# Designing a nanobody against a Bifidobacteriaceae ATP-binding protein

Target, an ATP-binding protein from Bifidobacteriaceae (possibly one domain): MKVTIGVKHVKDTISFESDQSEQDIQNIIESAIKDEKAINLTDKNNRKIFIMADSFAYAIIGDTPTHTVGFNAF

Starting nanobody, numbered sequentially: QVQLVESGGGSVQAGGSLRLSCAASGYTSGIQNMGWFRQAPGKEREGVAALITSDGFTYYADSVKGRFTVSLDNAKNTVYLQMNSLKPEDTALYYCAATRIRILFSFQEEFWDYWGQGTQVTVSA

Predicted starting complex, target first:
């Protein structure tokens, strides 16, 4: 399952695969931001992804709908 | 595939309250976020309030925090915007929006696939 993190003042996003559920990842991010603590996530290779609360802008959890050329969905 | 219909707009004096409704119909089972945007005359459309349908988590633009509340009635497929302590600067066309991606804390319009026609809110001094 894909996770995408937007970082303040940076155009590029951070994307990784996770074995955690979408709801678990959502809960981790929501709790960390509410408590002004670092977001601490783990990818499918057990590497830690650490994002400071003051650098976090947004997250997209799960695969995005496709809007690719082979199919006009938009 | 998804139709969004806003209602509840109108005119109020500053300090007043309004409640907007957005009824969703069609193929709604995959909607992950619903929310509200607004566009004042001559300005870019901006995010106001949004929620994540799976757990009801809400987030707001700084300009409306503490005054506006977004909520969802799953039984009616209807999202609401309760607007309290209204100011003349809240005057705008208010749009309901929805998407099939799960978004935390973003109002970037390219993430939102479905839009209503809008309902006008006018706040007089």
């Amino acid at each position: 399952m894909k996770v995408t993190i937007g970082v303040k003042h940076v155009k590029d996003t951070i994307s990784f695969e996770s074995d955690q559920s979408e709801q678990d990842i959502q809960n981790i991010i929501e709790s960390a931001i509410k408590d002004e603590k670092a977001i601490n996530l783990t990818d499918k290779n057990n590497r830690k992804i650490f994002i400071m609360a003051d650098s976090f802008a947004y997250a997209i959890i799960g695969d995005t709908p496709t809007h690719t050329v082979g199919f006009n969905a938009f | 595939q998804v139709q969004l219909v806003e209602s509840g707009g109108g005119s109020v004096q500053a300090g007043g309250s309004l409640r907007l409704s957005c009824a969703a119909s069609g193929y709604t089972s995959g909607i992950q976020n619903m929310g509200w945007f607004r566009q004042a005359p001559g300005k870019e459309r901006e995010g106001v309030a949004a929620l994540i349908t799976s757990d009801g988590f809400t987030y707001y633009a700084d300009s409306v925090k503490g005054r506006f509340t977004v909520s969802l009635d799953n039984a009616k497929n209807t999202v609401y915007l309760q607007m309290n302590s209204l100011k003349p600067e809240d005057t705008a066309l208010y749009y309901c929006a929805a998407t099939r991606i799960r978004i935390l804390f973003s109002f970037q319009e390219e993430f939102w696939d479905y839009w209503g026609q809008g309902t006008q809110v006018t706040v007089s001094a």

All structures and outcomes here are computed predictions, with nothing measured in a lab.

## Candidate 1

Swapping the nanobody's Ile52 to Gln, Leu104 to Tyr and Phe105 to Ile is predicted to weaken binding greatly. In the starting design, CDR3's Leu104 packs against target Gln26, Ile29 and Ile61, and its neighbor Phe105 against target Ile33, Phe56 and Tyr58. The variant has no reliable pose, so the start remains the working design.

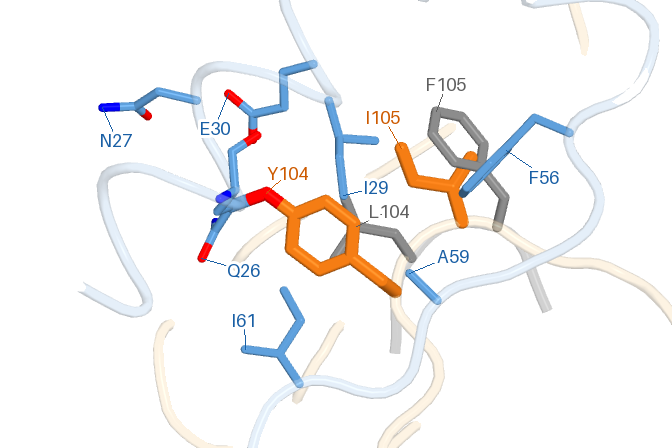
Leu104 to Tyr and Phe105 to Ile near target Ile29, Phe56 and Ile61, with old side chains gray, new ones orange and target residues blue. The close-ups each come from a single predicted structure, whose polar contacts are dashed; the discussion ignores those that don't recur across predictions.

## Candidate 2

Ser54 to Tyr, Ile101 to Thr and Ile103 to Tyr are predicted to be strongly deleterious together. Ile101 rests on target Thr64 and Pro65, while the other two only graze the target. The variant cannot be placed confidently, leaving the cause unclear.

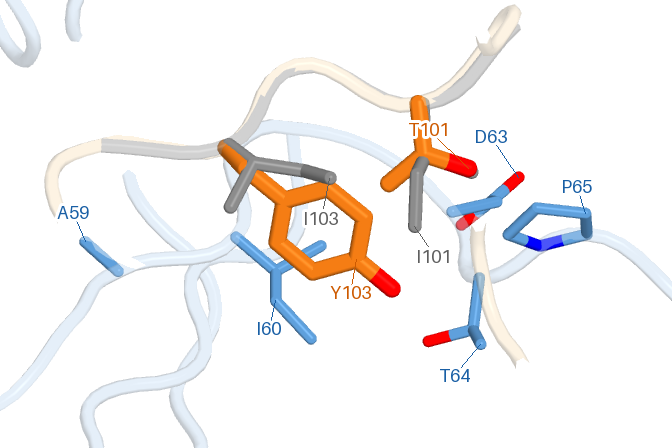
Ile101 to Thr and Ile103 to Tyr near target Ala59, Thr64 and Pro65.

## Candidate 3

For Ile52 to Val, Phe57 to Trp and Leu104 to Ser, the predicted effect is strongly negative. No dependable pose emerges. Serine may be too small and polar to replace leucine against target Ile29 and Ile61, though the two CDR2 swaps could also contribute.

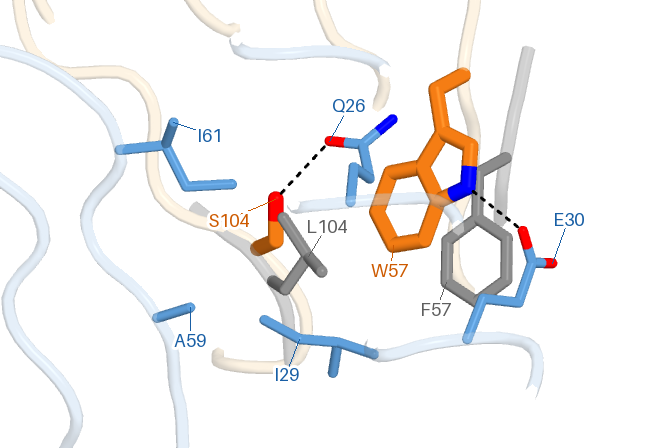
Leu104 to Ser and Phe57 to Trp near target Ile29, Glu30 and Ile61.

## Candidate 4

Asp55 to Glu, Ile103 to Arg and Leu104 to His are predicted to weaken binding severely. CDR2's Asp55 hydrogen-bonds to target Gln23 and Gln26 but lies near the like-charged Glu30. Glutamate keeps that charge, and histidine makes position 104 more polar. With the pose uncertain, these are only possible causes.

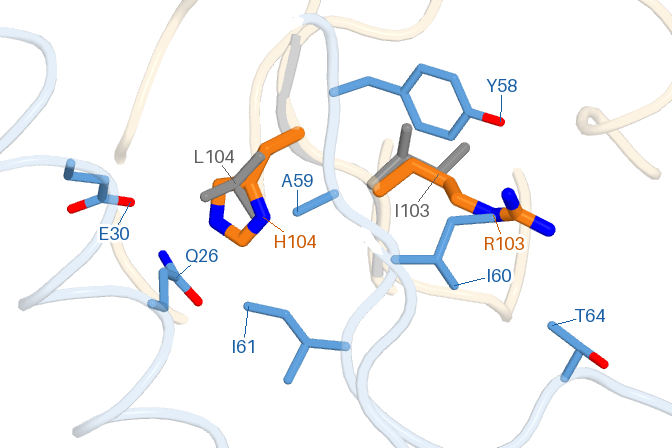
Leu104 to His and Ile103 to Arg, overlaid on the working design's pose, near target Gln26, Ala59 and Ile61.

## Candidate 5

Phe57 to Val, Phe105 to Pro and Asp113 to Glu have a large negative predicted effect. Valine barely reaches target Glu30, and proline keeps only target Phe56 of Phe105's partners. The pose shifts, and Leu104 leaves target Ile29. Losing both rings probably outweighs the new packing by Arg100 and Ile103.

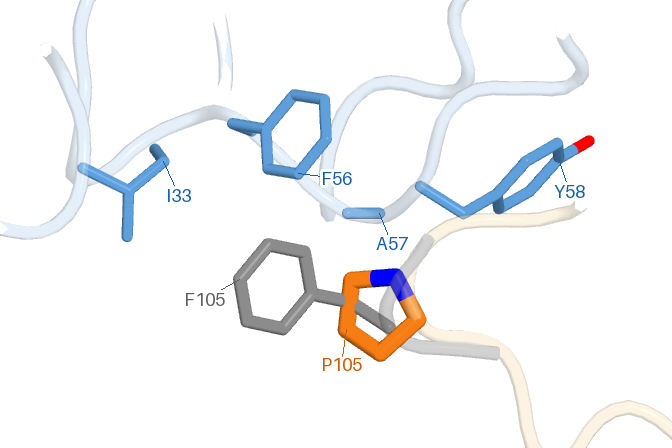
Phe105 to Pro near target Ile33, Phe56 and Tyr58.

## Candidate 6

Arg100 to Ile, Leu104 to Ile and Phe105 to His are predicted to be deleterious. Histidine retains phenylalanine's partners, and position 100 has no steady contact either way. Ile104 keeps the backbone hydrogen bond to target Ala59 but loses packing on target Gln26 and Ile61, suggesting that shape matters here as well as hydrophobicity.

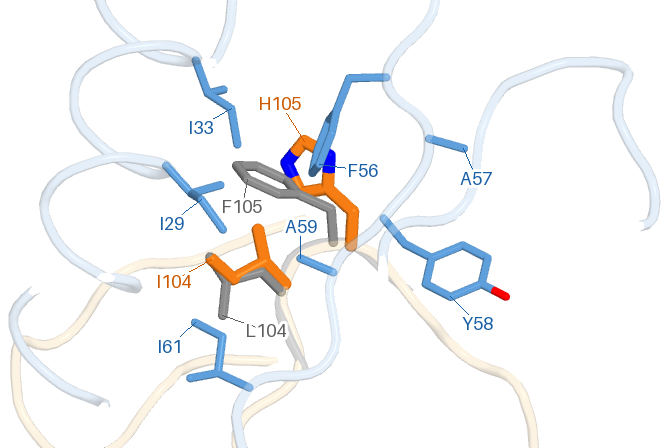
Leu104 to Ile and Phe105 to His near target Ile29, Ile33 and Tyr58.

## Candidate 7

Combining Asp55 to Tyr, Ile103 to Tyr and Phe111 to Ser is predicted to weaken binding sharply. CDR3's Phe111 covers Tyr58 and Ile60 on a target strand, which serine could hardly do. No trustworthy pose is available to test that explanation.

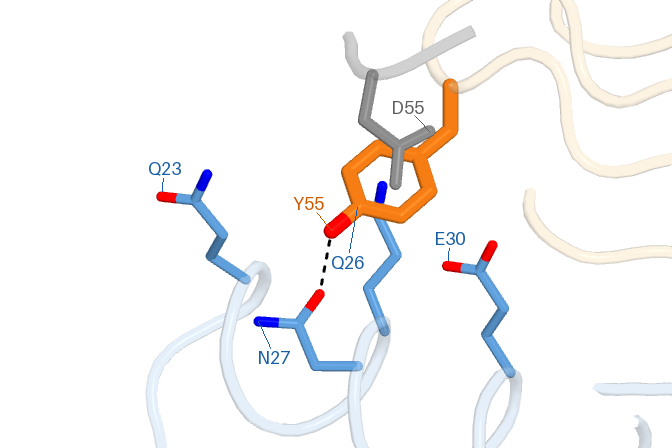
Asp55 to Tyr near target Gln23, Gln26 and Glu30.

## Candidate 8

The predicted effect of Phe57 to Lys, Ser106 to Leu and Phe111 to Thr is strongly negative. The variant finds no convincing pose. It lacks the rings that lay against target Glu30 and against Tyr58 and Ile60, a plausible cost.

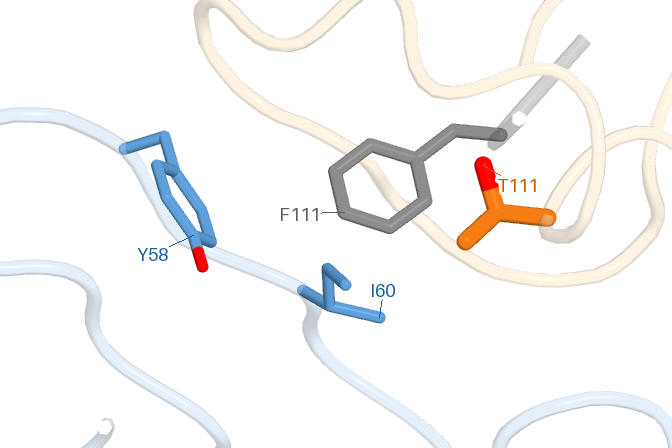
Phe111 to Thr near target Tyr58 and Ile60.

## Candidate 9

Asp55 to Ile, Phe111 to His and Asp113 to Glu are predicted to be highly deleterious. Isoleucine cannot make aspartate's hydrogen bonds to target Gln23 and Gln26. Histidine still meets target Tyr58 and Ile60, though with a more polar ring. Either could outweigh Glu113's new packing on target Pro65.

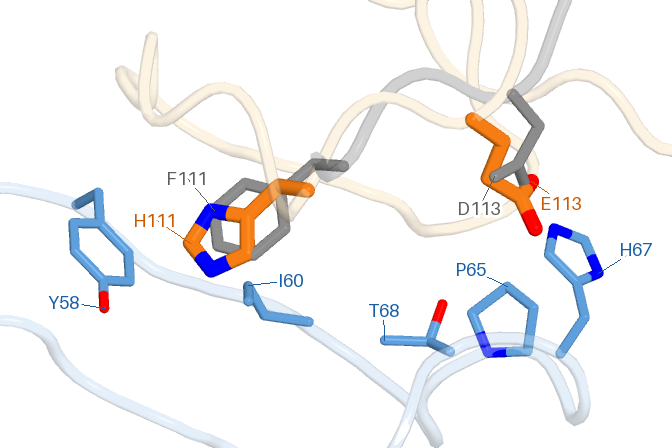
Phe111 to His and Asp113 to Glu near target Tyr58, Ile60 and Pro65.

## Candidate 10

Phe57 to Asp, Phe105 to Arg and Ser106 to Glu are predicted to weaken binding. Arg105 gains a salt bridge to target Glu30, but Asp57 puts a negative charge beside that same glutamate, and Arg102 loses its salt bridge to target Glu22. The working design is still the start.

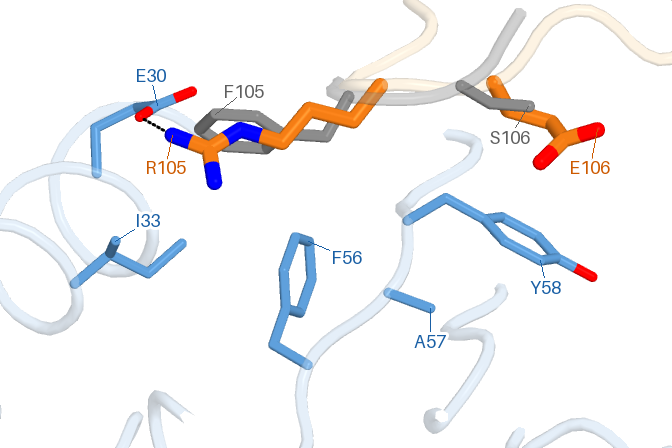
Phe105 to Arg and Ser106 to Glu near target Glu30, Ile33 and Tyr58.

## Candidate 11

Arg100 to Tyr, Leu104 to His and Phe105 to Ile have a strongly negative predicted effect. The pose is unresolved, as in Candidate 1, which also replaced both Leu104 and Phe105. Disturbed packing between the target's helix and strand is a possible cause.

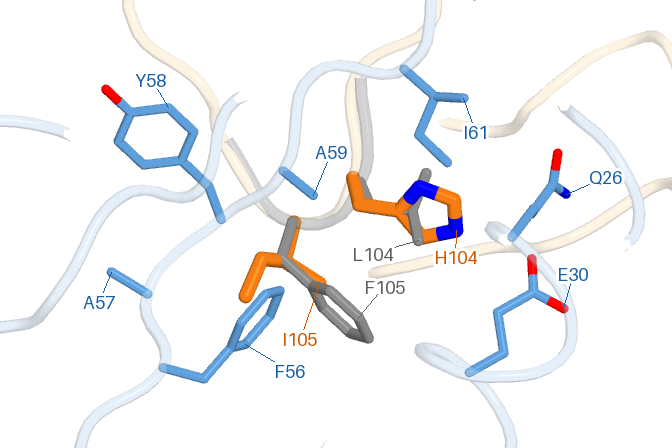
Leu104 to His and Phe105 to Ile, overlaid on the working design's pose, near target Gln26, Phe56 and Ile61.

## Candidate 12

Ile52 to Thr, Ser54 to Asn and Phe105 to Gln are predicted to strengthen binding. Asn54 hydrogen-bonds to target Gln23 and Gln26, which serine only brushed, and Phe57 gains packing on target Ile33. Thr52 and Gln105 make lighter contact than their predecessors, so Phe105's ring appears dispensable in this combination. This becomes the working design.

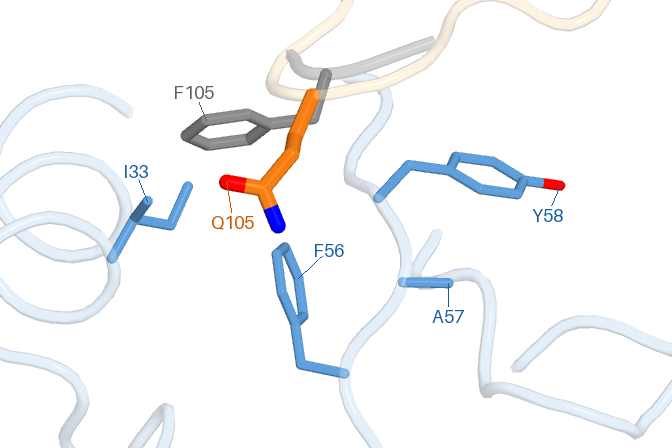
Phe105 to Gln near target Ile33, Phe56, Ala57 and Tyr58.

## Candidate 13

Asp55 to Thr, Arg102 to Ile and Ser106 to Gly are predicted to be beneficial. Threonine keeps the hydrogen bond to target Gln26 and adds one to Glu30, replacing a likely repulsion. Ile102 gives up the salt bridge but packs against target Glu22, Gln26 and Ile61, preserving the backbone bond to Ile61. Gly106 only grazes target Tyr58. All three swaps carry forward.

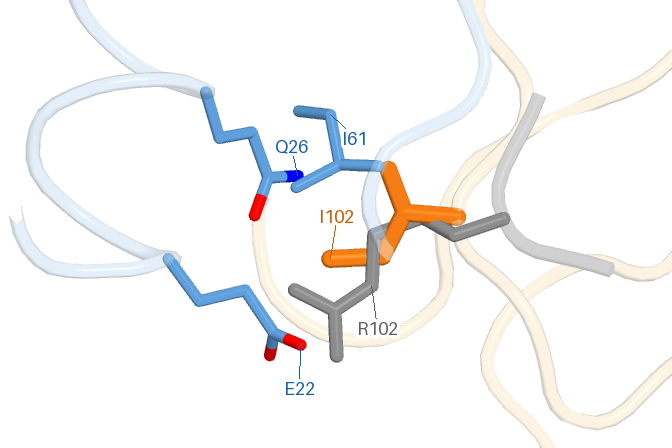
Arg102 to Ile near target Glu22, Gln26 and Ile61.

## Candidate 14

For Gln32 to Lys, Thr99 to Ala and Ile101 to Arg, the predicted effect is positive. Lys32, in CDR1, forms a salt bridge with target Glu22. Arginine's long side chain adds target Gly62 and Thr64 to the Ile60 and Pro65 that isoleucine touched. Either gain could be responsible, while Ala99 has no steady target contact. This is the new working design.

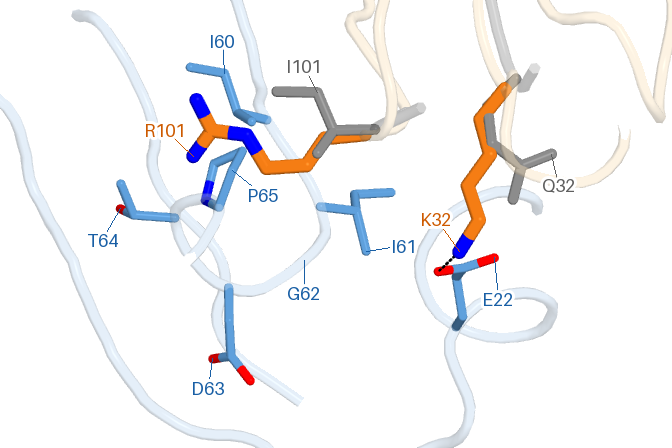
Ile101 to Arg and Gln32 to Lys near target Glu22, Ile60, Thr64 and Pro65.

## Candidate 15

Arg100 to Ile, Leu104 to Lys and Phe111 to Leu are predicted to weaken binding greatly. Positions 100 and 111 keep their partners, and Lys104 even gains a salt bridge to target Glu30. However, Thr55 and Gln105 lose hydrogen bonds to the target, and burying a charge beside target Ile29 may be costly. The swaps are dropped.

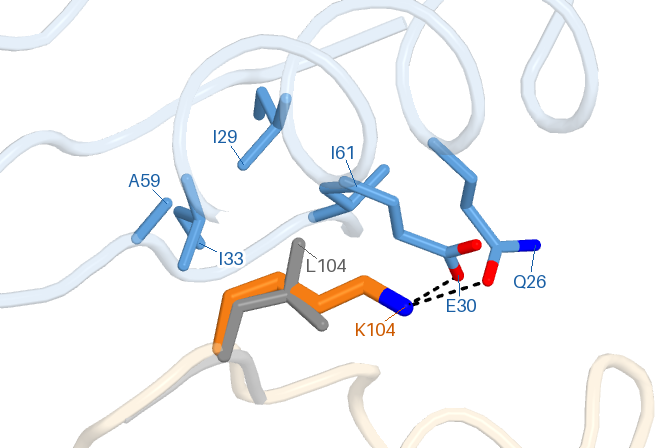
Leu104 to Lys near target Gln26, Ile29 and Glu30.

## Candidate 16

Arg101 to Trp, Ile102 to Asn and Gln108 to Met are predicted to be deleterious. Trp101 still lies along the target loop, and Met108 adds target Ile60. Asn102 trades packing on target Glu22 and Gln26 for hydrogen bonds, while Lys32 and Phe111 lose some packing, which may explain the decline. The working design stands.

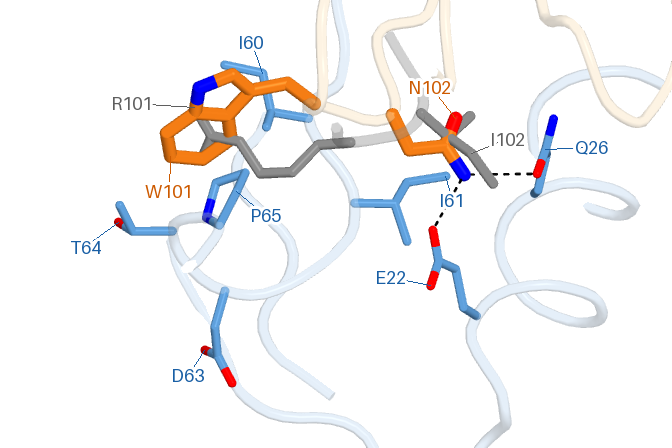
Arg101 to Trp and Ile102 to Asn near target Glu22, Gln26 and Pro65.

## Candidate 17

Phe57 to Tyr, Leu104 to Glu and Asp113 to Tyr have a severely negative predicted effect. No reliable pose results. Glutamate at 104 would face hydrophobic Ile29 and like-charged Glu30 on the target, a likely mismatch.

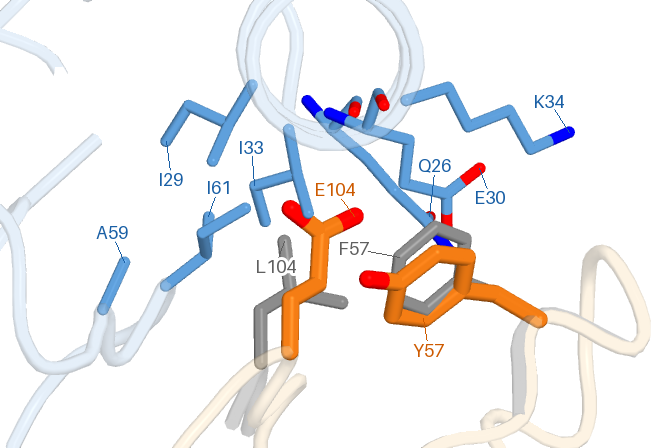
Leu104 to Glu and Phe57 to Tyr, overlaid on the working design's pose, near target Ile29, Glu30 and Ile33.

## Candidate 18

Arg101 to Leu, Ile102 to Arg and Gln105 to Gly are predicted to weaken binding. Arg102 restores its salt bridge with target Glu22, but Lys32 loses packing there. Leu101 misses target Gly62 and Pro65, and glycine forfeits Gln105's packing on target Ile33 and hydrogen bond to the Ala57 backbone. These swaps are not kept.

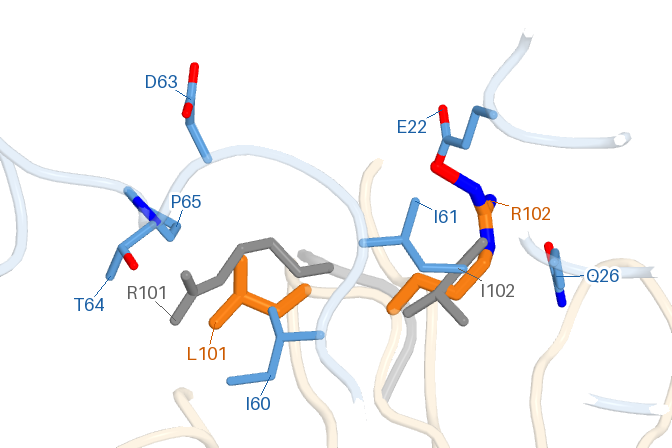
Ile102 to Arg and Arg101 to Leu near target Glu22, Gln26 and Thr64.

## What this target wants

The best design is Candidate 14, which includes the swaps of Candidates 12 and 13. It has a confidently modelled interface and is predicted to bind far better than the start.

Final sequence: QVQLVESGGGSVQAGGSLRLSCAASGYTSGIKNMGWFRQAPGKEREGVAALTTNTGFTYYADSVKGRFTVSLDNAKNTVYLQMNSLKPEDTALYYCAAARRIILQGFQEEFWDYWGQGTQVTVSA

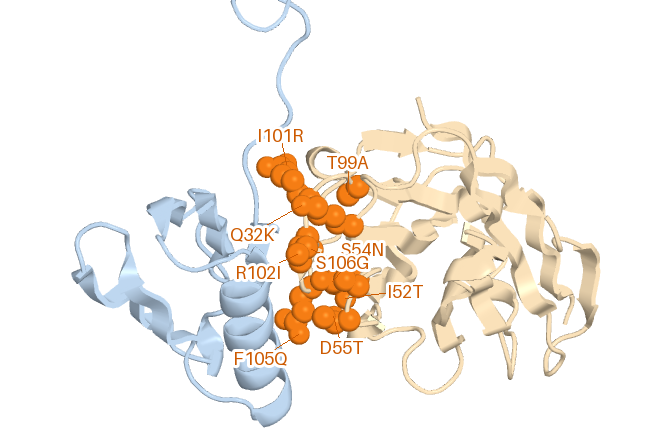
The final complex, with the target pale blue, the nanobody pale orange and side chains that differ from the start as orange spheres.

Because swaps always came in groups, preferences at single positions are inferences. The predictions favor a CDR3 that pairs its backbone with the target strand, Ile102 to target Ile61 and Leu104 to target Ala59, with hydrophobic side chains at both positions. Every candidate that replaced Leu104, Phe57 or Phe111 fared worse, which favors keeping leucine against target Ile29 and phenylalanines against target Ile33 and the Tyr58–Ile60 patch.

Around this core, they favor small neutral hydrogen-bonding residues at 54 and 55 for target Gln26 and Glu30, and a positive charge at 32 for target Glu22. A long arginine at 101 suits the target loop ending at Pro65, and glutamine at 105 reaches the target's Ala57 backbone.

They disfavor acidic residues near target Glu30, polar or charged side chains at 104, and salt bridges gained at the expense of neighboring contacts.